# Side-chain replacements in a nanobody directed at MbtK

The target was the lysine N-acyltransferase MbtK from Streptomycetaceae.

Target sequence: MSPSSLSPRASTLAEAETVRLTPRHLRAGPTGPLAEAARWGAVALSAGRFSLHEIHPKRDVPLLHAWMNDPSIAHWWDLAGDEDVVRRHLATRALRAPGGCYLGCVDDEPISYWELYRADLDELARVYPARPHDVGIHLLVGPPAWRGRGIGSLLLRAVTELVLRAAPDTARVVAEPDVRNTISIAAFERAGFERVATLELPDKAAALMMRHRVPSEAGARP

Starting nanobody, numbered sequentially along the chain: EVQLVESGGGLVQPGGSLRLSCAASGFTVSNYRMAWFRQAPGKEREFVAESLPDDIIIYGASVVGRFTMSRDDSKNTVYLQMNSLRAEDTAVYYCAAGEGDSYTRGPDYWGQGTLVTVSS

Predicted structure:
Amino acid sequence: MSPSSLSPRASTLAEAETVRLTPRHLRAGPTGPLAEAARWGAVALSAGRFSLHEIHPKRDVPLLHAWMNDPSIAHWWDLAGDEDVVRRHLATRALRAPGGCYLGCVDDEPISYWELYRADLDELARVYPARPHDVGIHLLVGPPAWRGRGIGSLLLRAVTELVLRAAPDTARVVAEPDVRNTISIAAFERAGFERVATLELPDKAAALMMRHRVPSEAGARP
Amino acid sequence: EVQLVESGGGLVQPGGSLRLSCAASGFTVSNYRMAWFRQAPGKEREFVAESLPDDIIIYGASVVGRFTMSRDDSKNTVYLQMNSLRAEDTAVYYCAAGEGDSYTRGPDYWGQGTLVTVSS
Repeated sequence: MSPSSLSPRASTLAEAETVRLTPRHLRAGPTGPLAEAARWGAVALSAGRFSLHEIHPKRDVPLLHAWMNDPSIAHWWDLAGDEDVVRRHLATRALRAPGGCYLGCVDDEPISYWELYRADLDELARVYPARPHDVGIHLLVGPPAWRGRGIGSLLLRAVTELVLRAAPDTARVVAEPDVRNTISIAAFERAGFERVATLELPDKAAALMMRHRVPSEAGARP
Repeated sequence: EVQLVESGGGLVQPGGSLRLSCAASGFTVSNYRMAWFRQAPGKEREFVAESLPDDIIIYGASVVGRFTMSRDDSKNTVYLQMNSLRAEDTAVYYCAAGEGDSYTRGPDYWGQGTLVTVSS
């Protein structure tokens, strides 16, 4: 079996077709900390208080639809179209490896969309040397006014810190932006990720970006 | 010798405010992840807030919107401003310091704690 494309940005239609998997098989998955990100607390940023919020499709699909049809987002996410494209994407993500989809908000204003998932239990694990409890991240910053000037990297740093605190078994956080997305790669690097490999996926080459948990040193106590 | 000395605990009515201080010596707070934890009687120690060197401050869900952590690098001190206090905030509050972003082994240094009691 050839490795399938594991980039969430490239999988819209194929994932919609996989939504037909039996619910019992997929609903039996673990509920781990990534499903509880709305409860992780908050991060104070210079722009305000950032936190992750649960997505309520009836309330939030119109907003996500507007973001996904922004050409700069659509270029990489490939989820432009009718609201049903976004709705099916969210339903498909609910059936994948343990995790969740969230709105990232500053002072309760939605400014970003996040996908958090167990990368070691995802199809991505077929194409890199995954370790147990690896966490994968995908993000977009929705409103144009929030893009640029380091906002994406600041949010990446904030969410990564929240992940590492909430998931103590996780030693690594990963992402796989397209190698052509130099803006995204730079944002990951500024957020403390290293580019550790190039992954050859069926549709594209991806940069494997990885942030390791930095263990505390054993201090000399008097 | 590394020391963390908390102060500012006391008795306060529900809805009141209190400011905790943690004076550090033997290391520079600007280079460390500084944190507040609390432990109520009979319960496990709970994360409250953490300040990273790069101006990121993380708050636990139970204190978001009510507590504000800050630091004054010139005084080598961190603070926890606690507003809208509730009975469930009653605990011994500990200052802690560490390098890295893992708490599976715990922070490297701990203070002795300061008691906060929220009661009518």

All structures were computer models, and the effects on binding were predicted from them rather than measured.

## The CDR3 loop and the CDR2 strand

The first mutant, E99S+D101L, removed two acids from CDR3. Glu99 lay near the target's like-charged Glu217, while Asp101, although close to target Glu161, formed a salt bridge with Arg211, rested against Arg213 and hydrogen-bonded to the Val214 backbone. The mutant was predicted to bind more weakly, so the starting design remained the parent. Neither new residue held a steady contact, and the nanobody shifted. Losing the Asp101 network was the likelier cause, though the replacements were not separated.

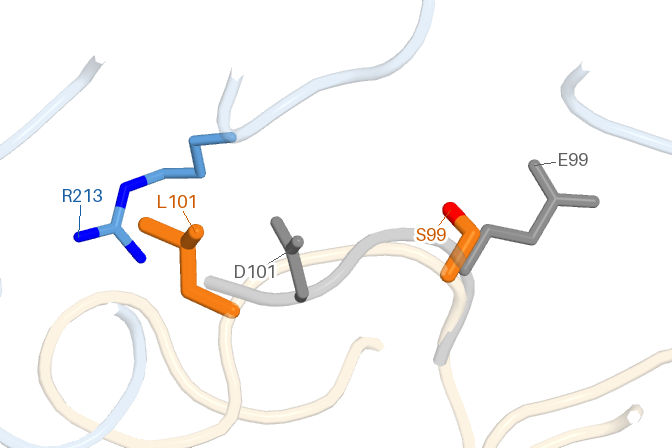
E99S+D101L near target Arg213, with the parent laid onto the new pose, old side chains in gray, new ones in orange and target residues in blue. Throughout, dashed lines are the polar contacts of just the one model drawn; the text follows the consensus of the predictions, so the two can differ.

Y59F altered a CDR2 residue whose backbone hydrogen-bonded to that of target Ala42. The replacement was predicted to be tolerated, without benefit, and was not kept. Phe59 made the same bond, suggesting that the tyrosine hydroxyl contributed little.

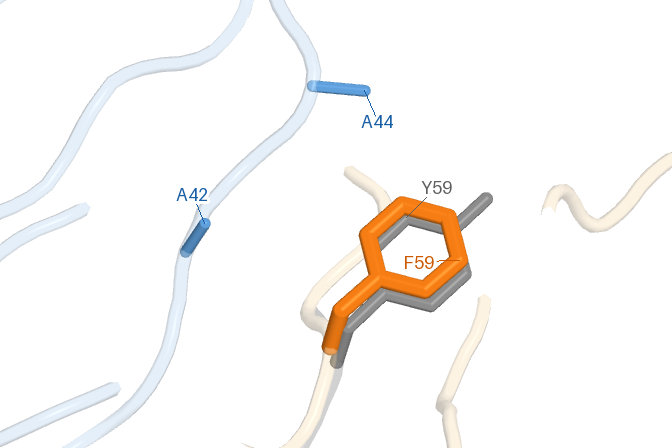
Y59F beside target Ala42 and Ala44.

Nearby, I56L replaced an isoleucine that lay against Leu154 and Arg157 on a target helix. This mutant was expected to be a stronger binder and became the parent. Leu56 still touched Arg157 but exchanged Leu154 for Val43 on a target strand. Moving the branch point one carbon outward probably improved the fit between helix and strand.

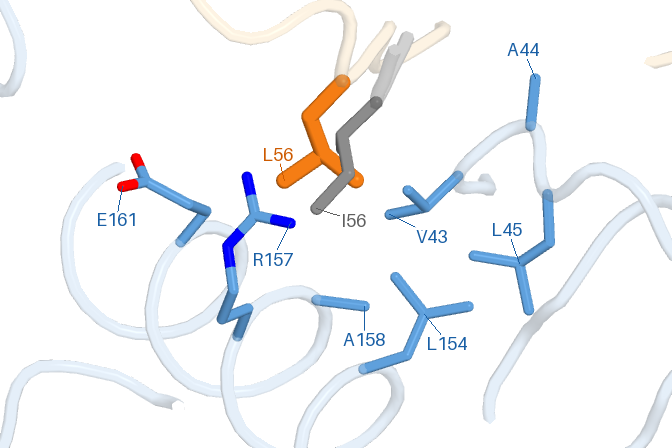
I56L among target Val43, Leu154 and Arg157.

Y59V+G100F changed both the backbone partner of target Ala42 and a CDR3 glycine that grazed target Pro215. Much weaker binding was predicted, and the parent was retained. Val59 preserved the backbone bond, Phe100 only brushed target Arg213, and binder Ile58 gained contact with target Leu162. These contacts did not explain the decline or show which replacement caused it.

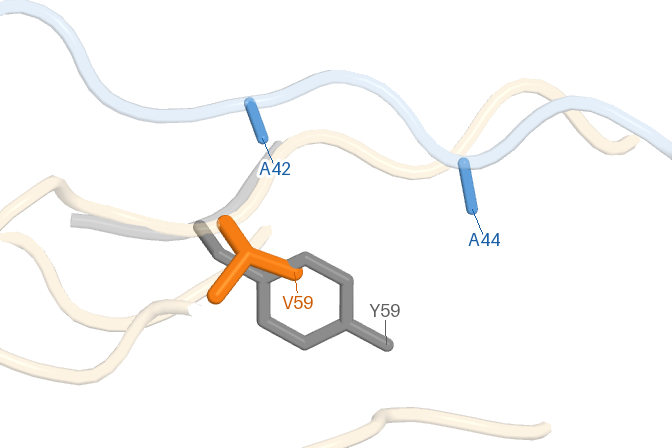
Y59V with target Ala42 and Ala44.

## The C-terminal loop and the charged helix face

In E99R+G106N, the outgoing glutamate had lightly touched target Pro215 and Glu217, whereas the glycine had no steady partner. The pair was predicted to be advantageous and was carried forward. Arg99 skimmed the target loop from Pro215 to Glu217, and Asn106 just reached Ser216. A positive charge may have suited the surroundings of Glu217, but no salt bridge appeared, and neither replacement could be credited alone.

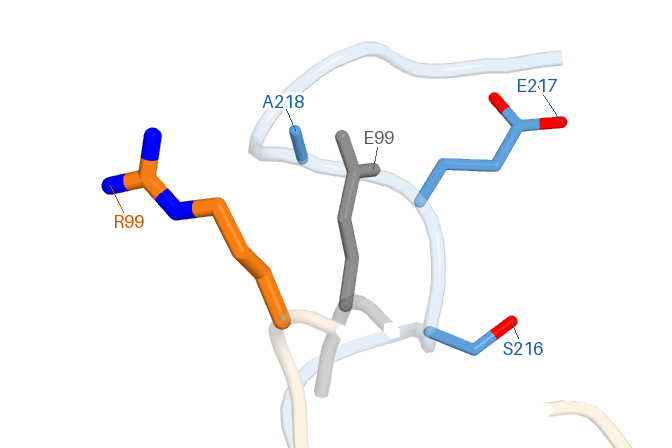
E99R alongside target Ser216, Glu217 and Ala218.

R33E reversed the charge of a CDR1 arginine that formed a salt bridge with target Glu161 while lying near target Arg211. Predicted to be severely damaging, it was discarded. The mutant could not be placed reliably on the target. Presumably, turning the attraction to Glu161 into repulsion outweighed any relief near Arg211.

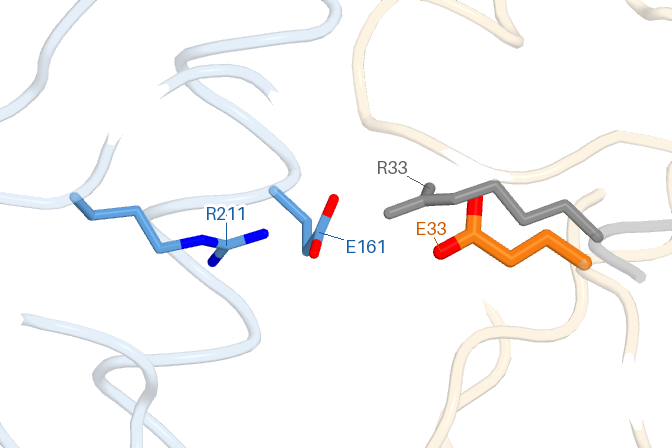
R33E with target Glu161 and Arg211.

Y32W+D54N+L56F+Y59N spanned CDR1 and CDR2. In the parent, Tyr32 had no stable contact, Asp54 paired with target Arg157, Leu56 met target Val43 and Arg157, and Tyr59 bonded to target Ala42. The mutant was expected to be a far weaker binder and was not adopted. The nanobody shifted and Asn54 lost the salt bridge, although Phe56 additionally reached target Ala158 and Asn59 kept the backbone bond. Trp32 remained unengaged. The missing charge and crowding by phenylalanine were both plausible causes.

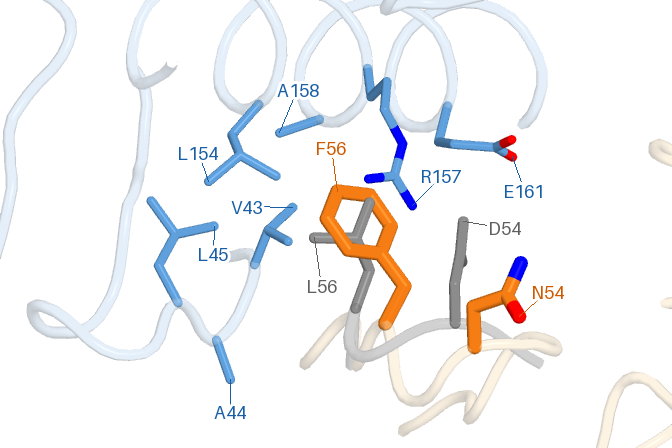
D54N and L56F near target Val43, Arg157 and Ala158.

R33K+I58R+G100Y+D101L replaced two partners of target Glu161, namely Arg33 and Ile58. It also changed Gly100, which grazed target residues 214 to 216, and Asp101, which held target Arg211, Arg213 and Val214 and touched Leu164. This mutant was predicted to bind far more weakly, leaving the parent in place. It adopted a different pose, with Lys33, Tyr100 and Leu101 gathered around target Glu123 and Arg58 lacking a steady partner. The new contacts probably reflected a loss of anchoring at the original site.

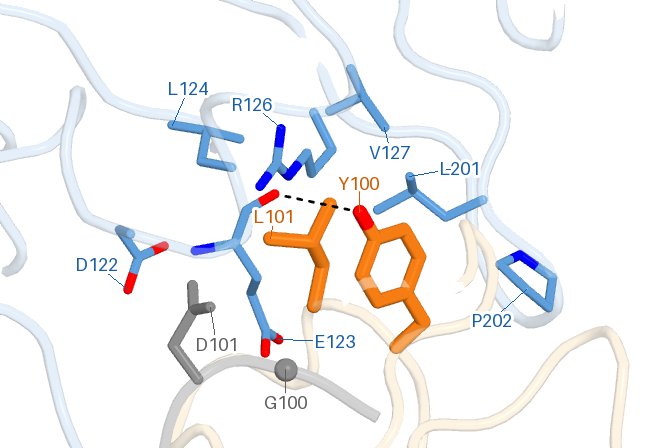
G100Y and D101L near target Glu123, Leu124, Arg126 and Val127, with the parent superimposed on the new pose.

## CDR3 around target Ser216

G98S+S102D+Y103F+P107A was confined to CDR3. Ser102 had hydrogen-bonded to target Ser216 and Tyr103 had brushed target Arg165, while Gly98 and Pro107 made no lasting contact. Tighter binding was predicted, and this mutant became the parent. Ser98 now bonded to Ser216, Asp102 lay against target Arg213, Ala107 lightly touched Ser216, and Phe103 had no steady partner. An acid beside Arg213, with Ser216 still engaged, may have helped, but the individual contributions were unresolved.

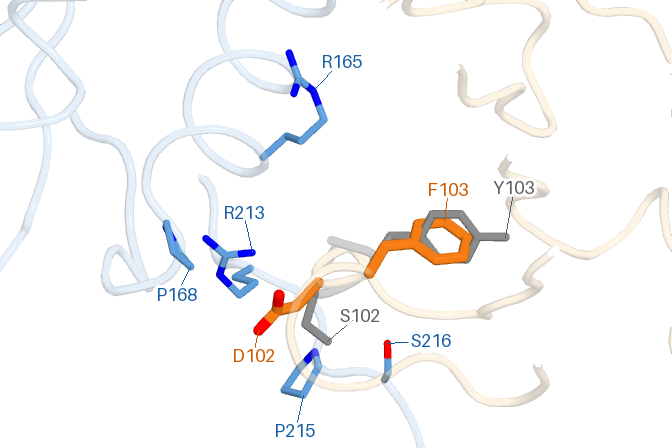
S102D and Y103F with target Arg165, Arg213 and Ser216.

G100R put a long, basic side chain in place of the glycine that skirted target Val214, Pro215 and Ser216. The mutant was expected to bind about as tightly as the parent, which was kept. Arg100 contacted Val214 and formed a salt bridge with target Glu217. The position could therefore accommodate a large residue, but the cost of ordering and desolvating arginine may have cancelled the gain.

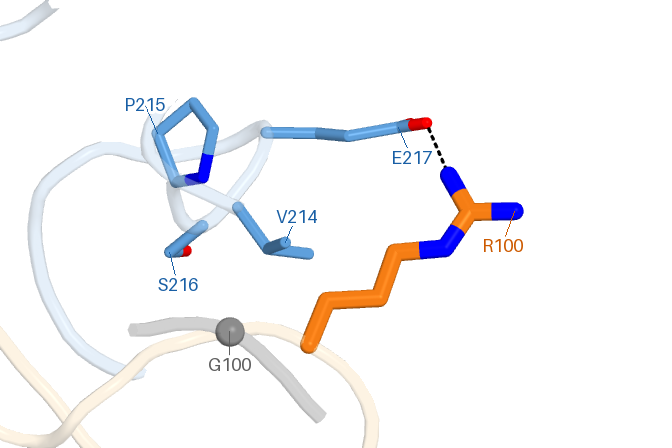
G100R beside target Val214, Pro215, Ser216 and Glu217.

D55G+S98A+D102F+N106G removed four polar side chains. Asp55 had marginal contact with target Ala44, Asp102 rested on target Arg213, and Ser98 and the Asn106 backbone bonded to target Ser216. The combination was predicted to be highly damaging and was dropped. None of the new residues held a steady contact. In the shifted pose, binder Asp101 traded its salt bridge with target Arg211 for one with Arg213. Fresh contacts from binder Phe103 and Thr104 apparently could not make up for the interactions lost along the target loop.

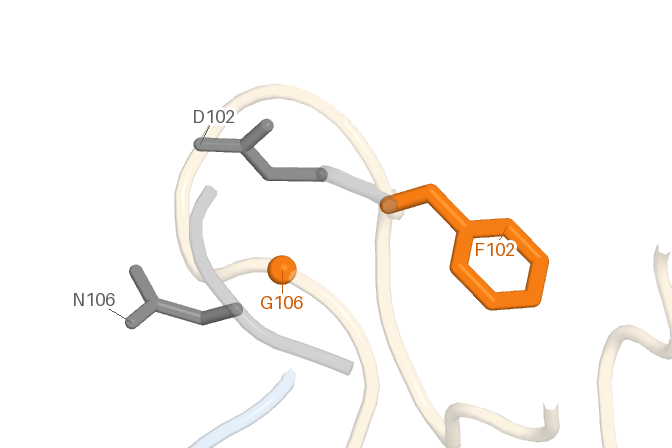
D102F and N106G, with the parent laid onto the new pose and no target residue near enough to be drawn.

## CDR2 against the target helix

D54W+D102E changed the acid paired with target Arg157 and lengthened the one beside target Arg213. A much weaker binder was expected, so the parent stood. Trp54 lay against Arg157 without a salt bridge, and Glu102 moved to target Pro215 and Ser216. As in the mutant containing D54N, loss of the charge at position 54 was a reasonable explanation, although the change at 102 could also have contributed.

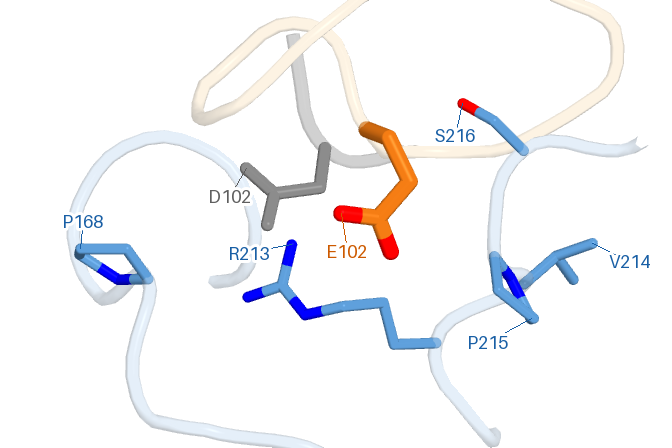
D102E near target Arg213, Pro215 and Ser216.

L56M+N106G replaced the leucine touching target Val43 and Arg157 and the asparagine whose backbone bonded to target Ser216. The pair was predicted to be roughly neutral and was not carried forward. Met56 added contacts with target Leu45 and Ala158, while Gly106 kept the bond, which required no side chain. Methionine's flexibility may have offset its wider reach, or the two replacements may have balanced each other.

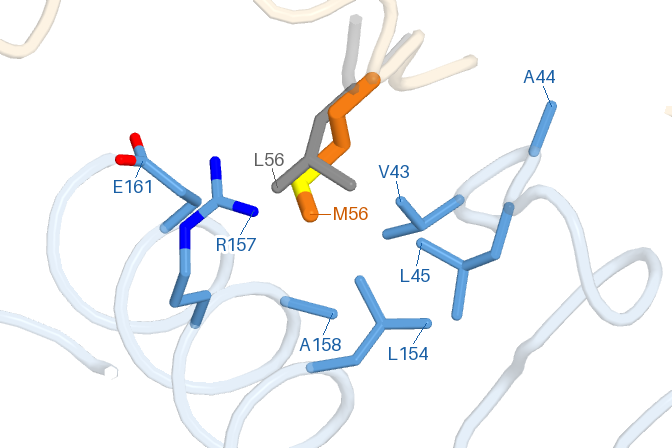
L56M among target Val43, Leu45, Arg157 and Ala158.

L52P altered a CDR2 leucine that rested against target Glu161. The mutant was predicted to bind more weakly and was set aside. Pro52 scarcely reached Glu161, although binder Arg99 gained a salt bridge with target Glu217. The shorter side chain probably covered the helix less well, and proline may also have strained the CDR2 backbone.

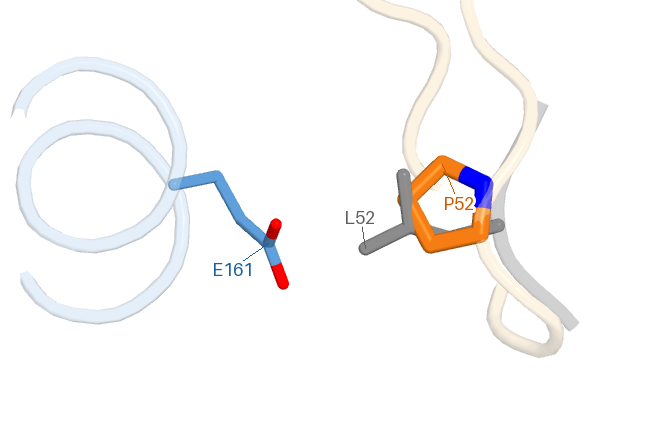
L52P next to target Glu161.

## The interface as a whole

The best design was I56L+G98S+E99R+S102D+Y103F+G106N+P107A. It was predicted to bind far more tightly than the starting nanobody, and its interface was modelled with confidence.

Final sequence: EVQLVESGGGLVQPGGSLRLSCAASGFTVSNYRMAWFRQAPGKEREFVAESLPDDLIIYGASVVGRFTMSRDDSKNTVYLQMNSLRAEDTAVYYCAASRGDDFTRNADYWGQGTLVTVSS

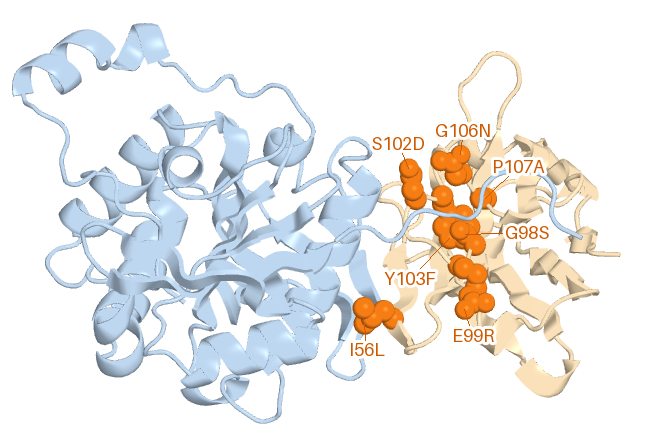
The final complex, with the target in pale blue, the binder in pale orange and side chains that differ from the start as orange spheres.

The predictions favored a binder that matched the target's charges, with Arg33 facing target Glu161, Asp54 facing target Arg157, and Asp101 holding target Arg211 and the Val214 backbone. Of these three, only Arg33 was tested alone. Leucine suited binder position 52 against the helix, and also position 56 between helix and strand. Binder residues 57 and 59 bonded to target Ala44 and Ala42 through the backbone, and either tyrosine or phenylalanine served at 59. Framework Phe47 and Val64, never varied, supplied nonpolar contacts with target Arg165 and the Ala42 region, respectively.

Along the target's C-terminal loop, the models preferred a polar CDR3 containing Ser98, Arg99 and Asp102, each introduced alongside other replacements. They disfavored an acid at 33, proline at 52, the pairing of Val59 with Phe100, and combinations that removed Asp54, Asp101 or the hydrogen bonds to target Ser216. Additional contacts did not reliably improve predicted binding, and the designs that advanced kept the charged anchors at 33, 54 and 101 while adjusting the fit around them.